Q: What surface of the target does the binder cover?

A: The binder, a nanobody, lies across the helices of a DUF5082 domain-containing protein from Geobacillus, on a surface mixing charged, polar and hydrophobic side chains. All structures and binding effects here are computed, not measured.

Q: These are the sequences, each numbered sequentially rather than by antibody convention.

Target: MSEEHEIGEGIQVSSTLESIEKEIKRRAYETAISILRSYQGQVHEAMGEFRDGIRSFHRANDEYIPHWQGEAREAYEWIYADLKQLETRIGTTADELVDEISREIARLRRKIEEL

Starting binder: QVQLQESGGGLVMTGGSLRLSCAVSGRTSSLLTVAWFRQAPGKEREFVSGMYLEIDITYSADSVKDRFTISRDKTKNTVYLQMNSLKPEDTAVYYCAARGPSRRGGVRYPDIYDYWGQGTQVTVSS

Modelled complex:
């Protein structure tokens, strides 16, 4: 079983290796997509929890705010305004992160289709 | 080439419901997001609700998030906007829009959408 047999087996092994490489790549891409989808969901859920927290903070004080006067009321209003502004800034960043992750998922799906 | 066709608009009483449909045809595999926008007379077009086609993440403007729901029927390549508890301020032309992954930005920005439907009128009477 000299060079010609080894060349023949080399071509057969090369074809088999190509099939194995494609399957390894496919599984790697699918794993990356799964991780990215999980992270993306966590980002989306965390932002939802943050917004809910701000609303709960305001709701918890809703019964008392009409009775507050002077410096106490002004302090609360400033804090709540600051929280709403922070919510907007964080929300924009979270939206952009979800979009970038979605674009990466789309790219990885195309790589799978090219296999 | 992607084509969008809205339907389901009309006249409805305050408190009523409508379901808008956006039929998506053409090279639909190239799309990343579909969204609904609306434009009232004399106002700028504004984001209503949007979704990523390949993941279970949706967005809605704060003014509608408890009343409007976006969804998709993959078998029909159709995206829906279920509008409940309608108010006169919801009166507008509603547009369906779509874009692929080559654009950057969040789902709510109209400038990233390459494909637009013709719009469907929704009128909410008192």
């Amino acid at each position: 079983m000299s060079e010609e047999h080894e060349i023949g087996e080399g071509i057969q092994v090369s074809s088999t290796l190509e099939s194995i490489e494609k399957e390894i790549k496919r599984r790697a891409y699918e794993t990356a997509i799964s991780i990215l989808r999980s992270y993306q969901g966590q980002v989306h859920e965390a932002m939802g929890e943050f917004r809910d927290g701000i609303r709960s903070f305001h709701r918890a004080n809703d019964e008392y705010i009409p009775h507050w006067q002077g410096e106490a009321r002004e302090a609360y209003e400033w804090i709540y305004a600051d929280l709403k502004q922070l919510e907007t800034r964080i929300g924009t960043t979270a939206d952009e992160l979800v979009d970038e992750i979605s674009r990466e998922i789309a790219r990885l799906r195309r790589k799978i289709e090219e296999l | 080439q992607v084509q969008l066709q809205e339907s389901g608009g009309g006249l409805v009483m305050t408190g009523g419901s409508l379901r808008l449909s956006c039929a998506v045809s053409g090279r639909t595999s190239s799309l990343l997001t579909v969204a609904w926008f609306r434009q009232a007379p004399g106002k700028e077009r504004e984001f209503v609700s949007g979704m990523y086609l390949e993941i279970d993440i949706t967005y809605s403007a704060d003014s509608v998030k408890d009343r409007f729901t976006i969804s998709r029927d993959k078998t029909k390549n159709t995206v829906y906007l279920q509008m409940n508890s309608l108010k006169p301020e919801d009166t507008a032309v509603y547009y369906c829009a779509a874009r692929g992954p080559s654009r950057r930005g969040g789902v709510r920005y109209p400038d990233i959408y390459d494909y637009w439907g013709q719009g469907t009128q929704v009128t909410v009477s008192s």

What does L32F/P101I/R103H/R104Q do to the binder?

A: Binder Leu32, in the CDR1 loop, rests against target Ser102. In CDR3, Pro101 and Arg103 form backbone hydrogen bonds with target Arg103, Pro101 touches target Ala106, and Arg104 pairs with target Glu100. The modelled interface deteriorates sharply. No reliable pose emerges, so no single swap can be blamed.

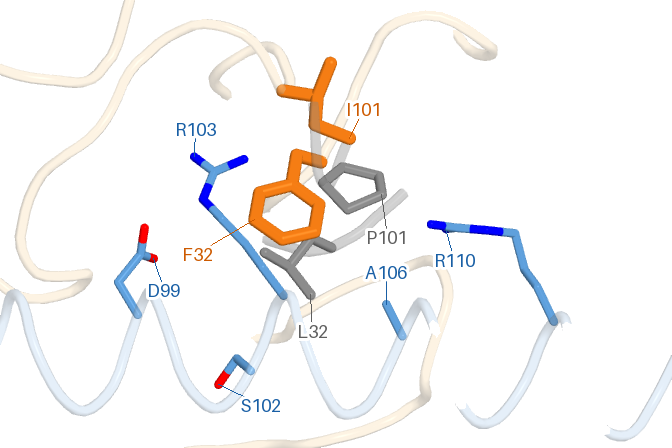
L32F and P101I near target Ser102, Arg103 and Ala106, with old side chains gray, new ones orange and target residues blue. Here and below, any dashes link polar atoms that lie close in one sampled model; the text follows the consensus of the predictions, so the two can differ.

Q: And Y59L/P101F/G106S/R108L?

A: Binder Tyr59, in CDR2, touches target His44 and Asp95. In CDR3, Pro101 meets target Arg103 and Ala106, Gly106 has no stable contact, and Arg108 forms a salt bridge with target Asp95. These swaps are predicted to impair binding severely. The pose is uncertain, though losing that charge pair may contribute.

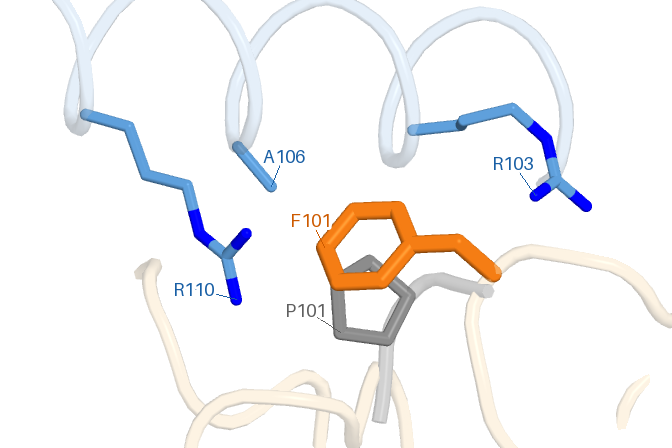
P101F near target Arg103, Ala106 and Arg110.

Q: What about L32R/Y52T/I55L/G105R?

A: Binder Leu32 touches target Ser102, Tyr52 covers target Val98, Asp99 and Ser102, and Ile55 meets target Arg37 and Gln40. Tyr52 and the binder's Gly105 backbone both hydrogen-bond to target Asp99. The modelled interface deteriorates greatly, leaving no dependable pose to explain why.

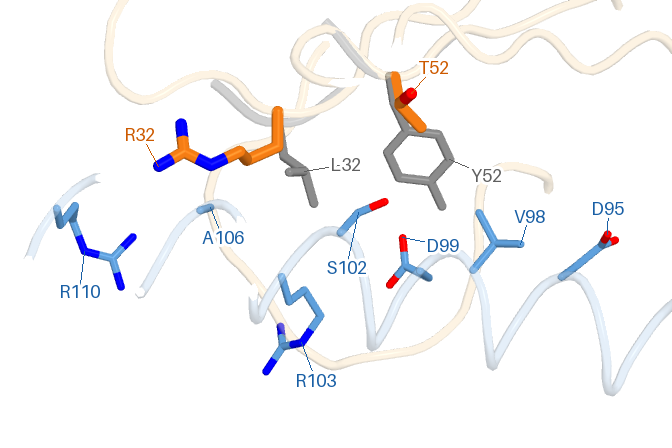
L32R and Y52T laid onto the parent's pose, near target Val98, Asp99 and Ser102.

Q: What happens with R103K alone?

A: Binder Arg103 bonds to target Arg103 through its backbone. Predicted binding is essentially unchanged, so the start remains the parent sequence. Lysine keeps that bond, plausibly because it needs no arginine side chain, and binder Tyr59 gains a hydrogen bond to target Asp95.

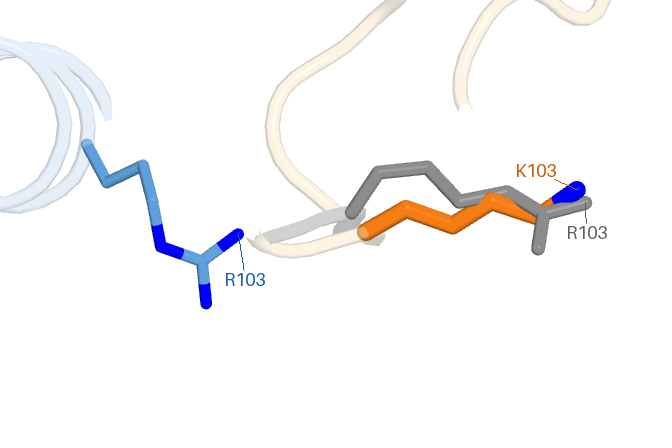
The binder's R103K beside target Arg103.

Q: How does L32I/P101A/I112T fare?

A: Binder Leu32 touches target Ser102, Pro101 meets target Arg103 and Ala106, and CDR3's Ile112 has no lasting contact. The modelled interface improves, and this variant becomes the parent sequence. Ile32 reaches both target Ser102 and Arg103, while Ala101 keeps the backbone bond. Binder Tyr59 leaves target His44, but binder Glu54 gains a salt bridge with target Arg37 and packing against target Ile105. The binder may settle differently, though no swap is isolated.

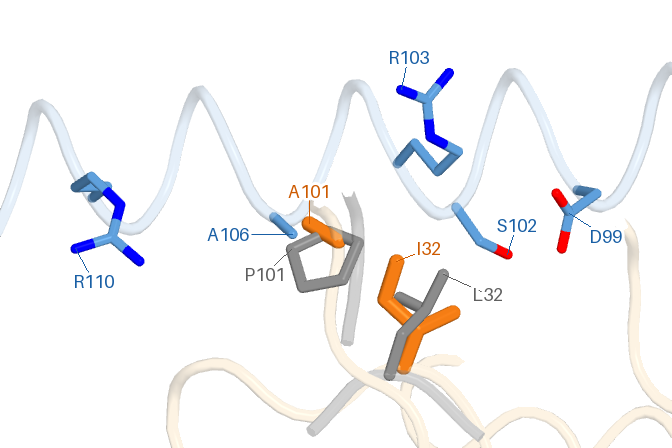
L32I and P101A near target Ser102, Arg103 and Ala106.

Q: What does Y52Q do on that parent?

A: In CDR2, Tyr52 lies over target Val98, Asp99 and Ser102, hydrogen-bonding to Asp99. The swap is predicted to impair binding. Glutamine still touches Val98 and bonds to target Gln40 and Ser102, but loses Asp99, and binder Tyr59 loses its bond to target Asp95. The new polar bonds apparently cannot replace the ring's broad coverage.

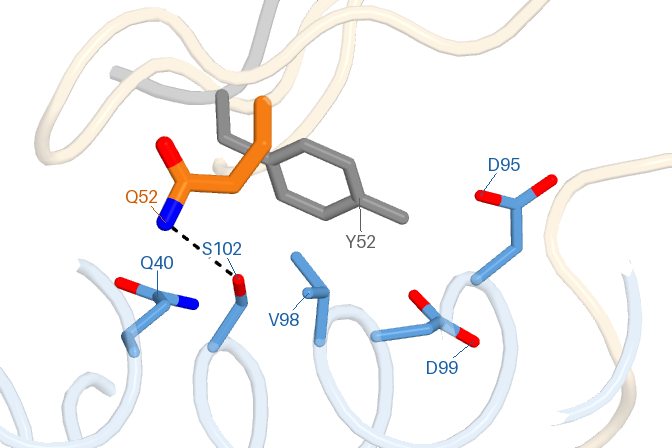
Y52Q among target Gln40, Val98, Asp99 and Ser102.

Q: And R103G?

A: Binder Arg103 now only grazes target Arg103. With glycine, the modelled interface deteriorates. Binder Ala101 loses its backbone bond to target Arg103, and binder Arg104 its salt bridge with target Glu100. Since lysine is tolerated here, glycine's flexibility may be the problem, loosening the loop that positions these neighbours.

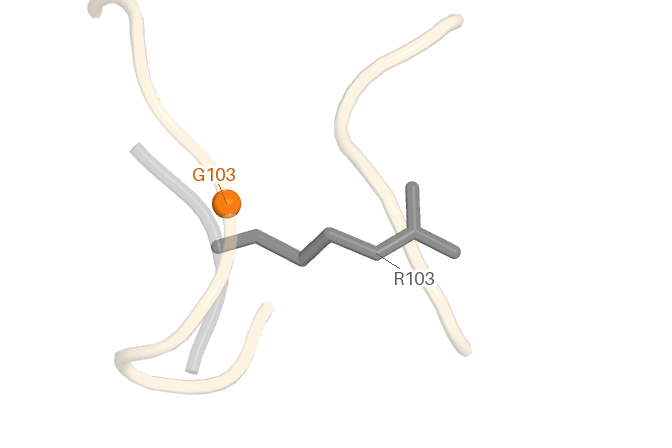
The binder's R103G, with no target residue near enough to draw.

Q: What comes of S29V/I32Y/G106V?

A: In CDR1, Ser29 hydrogen-bonds to target Glu113 and Ile32 touches target Ser102 and Arg103; binder Gly106 brushes target Asp99. This variant is predicted to impair binding greatly and has no trustworthy pose. All three residues grow, so crowding is one possibility.

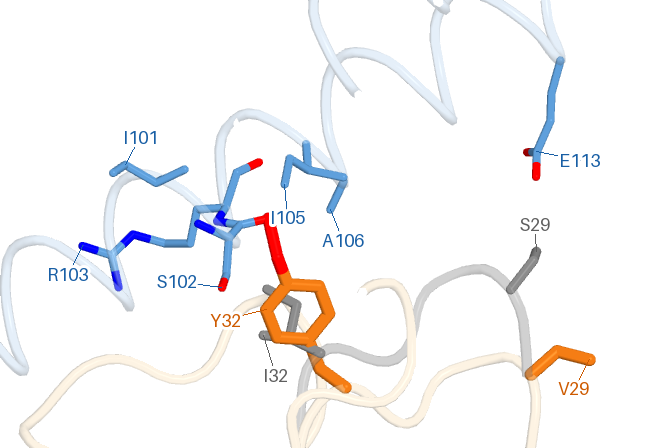
I32Y and S29V near target Ser102, Arg103 and Glu113.

Q: What about D56G?

A: Asp56, in CDR2, makes no persistent target contact. The swap is predicted to improve binding and joins the parent sequence. The contacts do not explain this: glycine gains none, and binder Ile57 loses target Val98. Perhaps glycine lets the loop turn more comfortably.

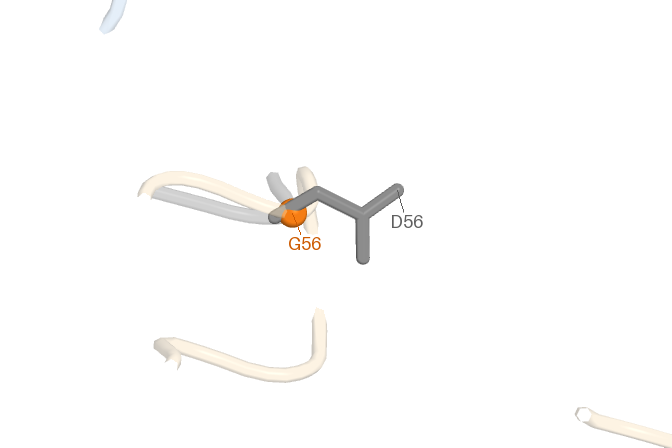
D56G, with no target residue near enough to draw.

Q: How about E54K/I57R/T58A/S102F?

A: Binder Glu54 forms salt bridges with target Arg37 and Arg109, and Ile57 lies against target Gln40 and His44. Binder Thr58 and Ser102 skim target His44 and Arg103, respectively. The modelled interface deteriorates badly, with no clear pose. Lysine facing two arginines could be repelled, although the other swaps may also matter.

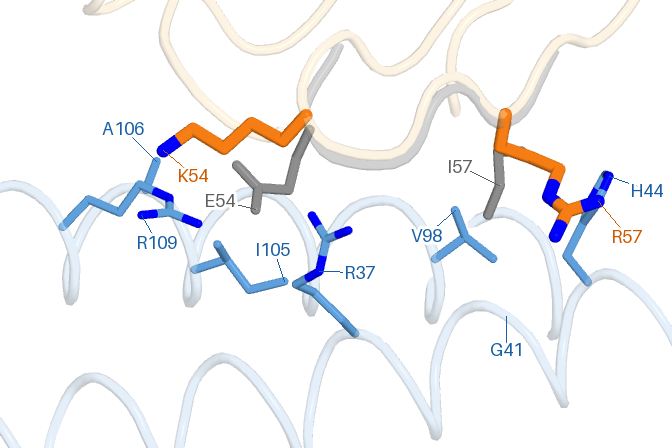
E54K and I57R laid onto the parent's pose, near target Arg37, His44 and Arg109.

Q: And T33S/Y109D/D111G?

A: Thr33 in CDR1 and Tyr109 and Asp111 in CDR3 have no consistent target contacts. The modelled interface is about as good as before, and the parent sequence stays. Their replacements also stay clear of the target, though binder Ile57 regains target Val98.

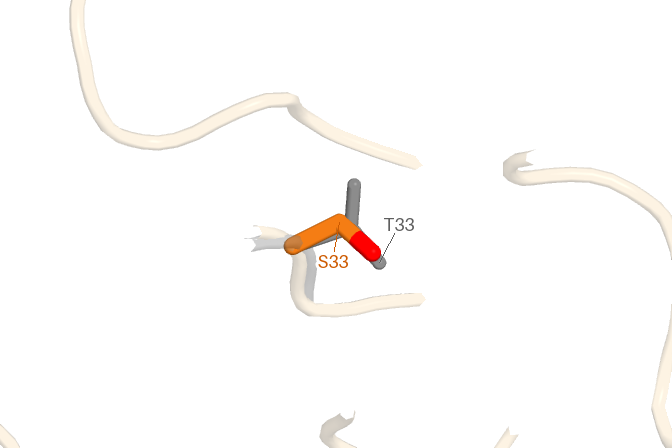
T33S, with no target residue near enough to draw.

Q: What does T33S/Y59F/G100E/D111G give?

A: Of these binder residues, only Tyr59 steadily engages the target, touching His44 and hydrogen-bonding to Asp95. The modelled interface improves, and all four swaps enter the parent sequence. Phe59 nestles against target Met47, Ala94 and Asp95, while the other three still lack stable contacts. Binder Tyr52 shifts its hydrogen bonding from target Asp99 to Asp95, binder Ile57 regains target Val98, and binder Ala101 loses its backbone bond. Removing the hydroxyl may suit the ring to this hydrophobic patch, but Y59F is not tested alone.

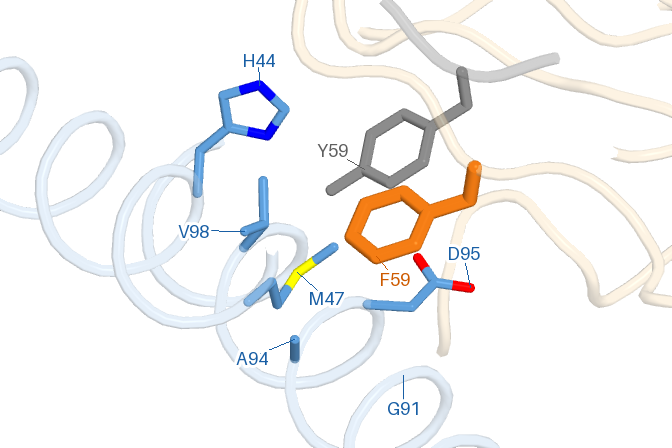
Y59F among target His44, Met47, Ala94 and Asp95.

Q: What happens with E54Y/I55F/R104K/G106S?

A: Binder Glu54 pairs with target Arg37 and Arg109, and Ile55 touches target Arg37 and Gln40. Binder Arg104 pairs with target Glu100 and leans on target Arg103, while Gly106 grazes target Asp95 and Asp99. The combination is predicted to impair binding strongly. Tyr54 touches target Ile105 and Arg109 without either salt bridge, and Phe55 meets target Ile33, Arg37 and Ile105. Lys104 keeps only the salt bridge, and Ser106 remains marginal. The new aromatic packing probably cannot repay the lost charge pairs.

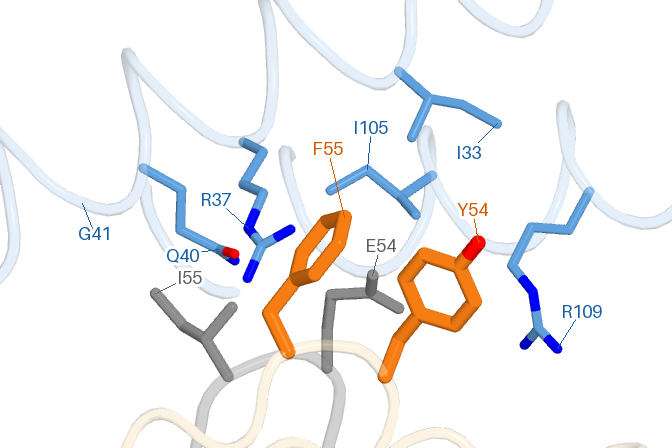
E54Y and I55F near target Ile33, Arg37, Ile105 and Arg109.

Q: And F59Y/R108F/Y109I?

A: Binder Phe59 sits on target Met47, Ala94 and Asp95. Binder Arg108 bonds to target Gly91, Thr92 and Asp95, and binder Tyr109 now bonds to target Glu96. Here the modelled interface deteriorates. Tyr59 returns to target His44 and Asp95, Phe108 merely touches Asp95, and Ile109 loses steady contact. Binder Tyr52 also switches back to target Asp99. Both the shifted ring and the thinner polar network could contribute.

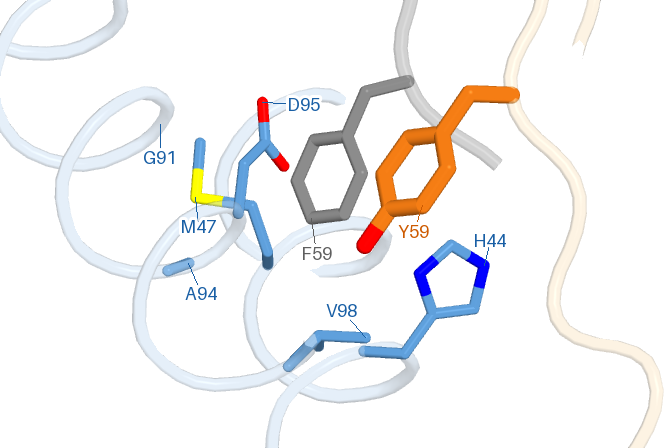
F59Y among target His44, Met47, Ala94 and Asp95.

Q: What does G105I do?

A: In CDR3, Gly105 hydrogen-bonds through its backbone to target Asp99. This single swap is predicted to impair binding severely. Isoleucine loses that bond and only brushes target Arg103. Farther away, binder Tyr52 loses a bond to target Asp95, and binder Phe59 leaves target Met47 and Ala94. A branched side chain probably prevents the loop's close approach, disturbing CDR2 as well.

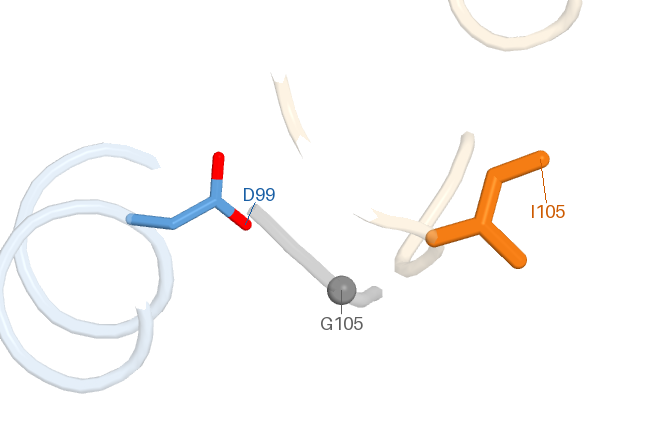
G105I beside target Asp99.

Q: Which design is best overall?

A: It carries L32I/T33S/D56G/Y59F/G100E/P101A/D111G/I112T. Its interface is confidently modelled, and its predicted binding is far better than the start's.

Final binder: QVQLQESGGGLVMTGGSLRLSCAVSGRTSSLISVAWFRQAPGKEREFVSGMYLEIGITFSADSVKDRFTISRDKTKNTVYLQMNSLKPEDTAVYYCAAREASRRGGVRYPGTYDYWGQGTQVTVSS

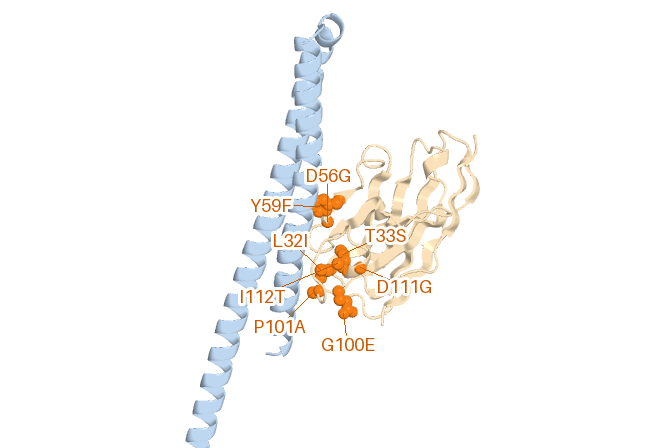
The final complex, with the target pale blue, the binder pale orange and side chains that differ from the start as orange spheres.

Q: What does this target want from a binder?

A: The predictions favor matching each charged patch with its opposite. Binder Arg99, Arg104 and Arg108 pair with target Asp99, Glu100 and Asp95, respectively, while binder Glu54 meets target Arg37 and Arg109. Packing comes from the binder's Tyr52, which also hydrogen-bonds, its aliphatic residues at 32, 55 and 57, and Phe59 against target Met47 and Ala94. Many of these preferences rest on contacts and combined swaps.

Single swaps give the clearest predictions: in the binder, keep Tyr52 and Gly105, and prefer glycine at 56 but avoid it at 103. Less certainly, the models argue against large residues at binder position 32 and against giving up the charges at 54 and 108.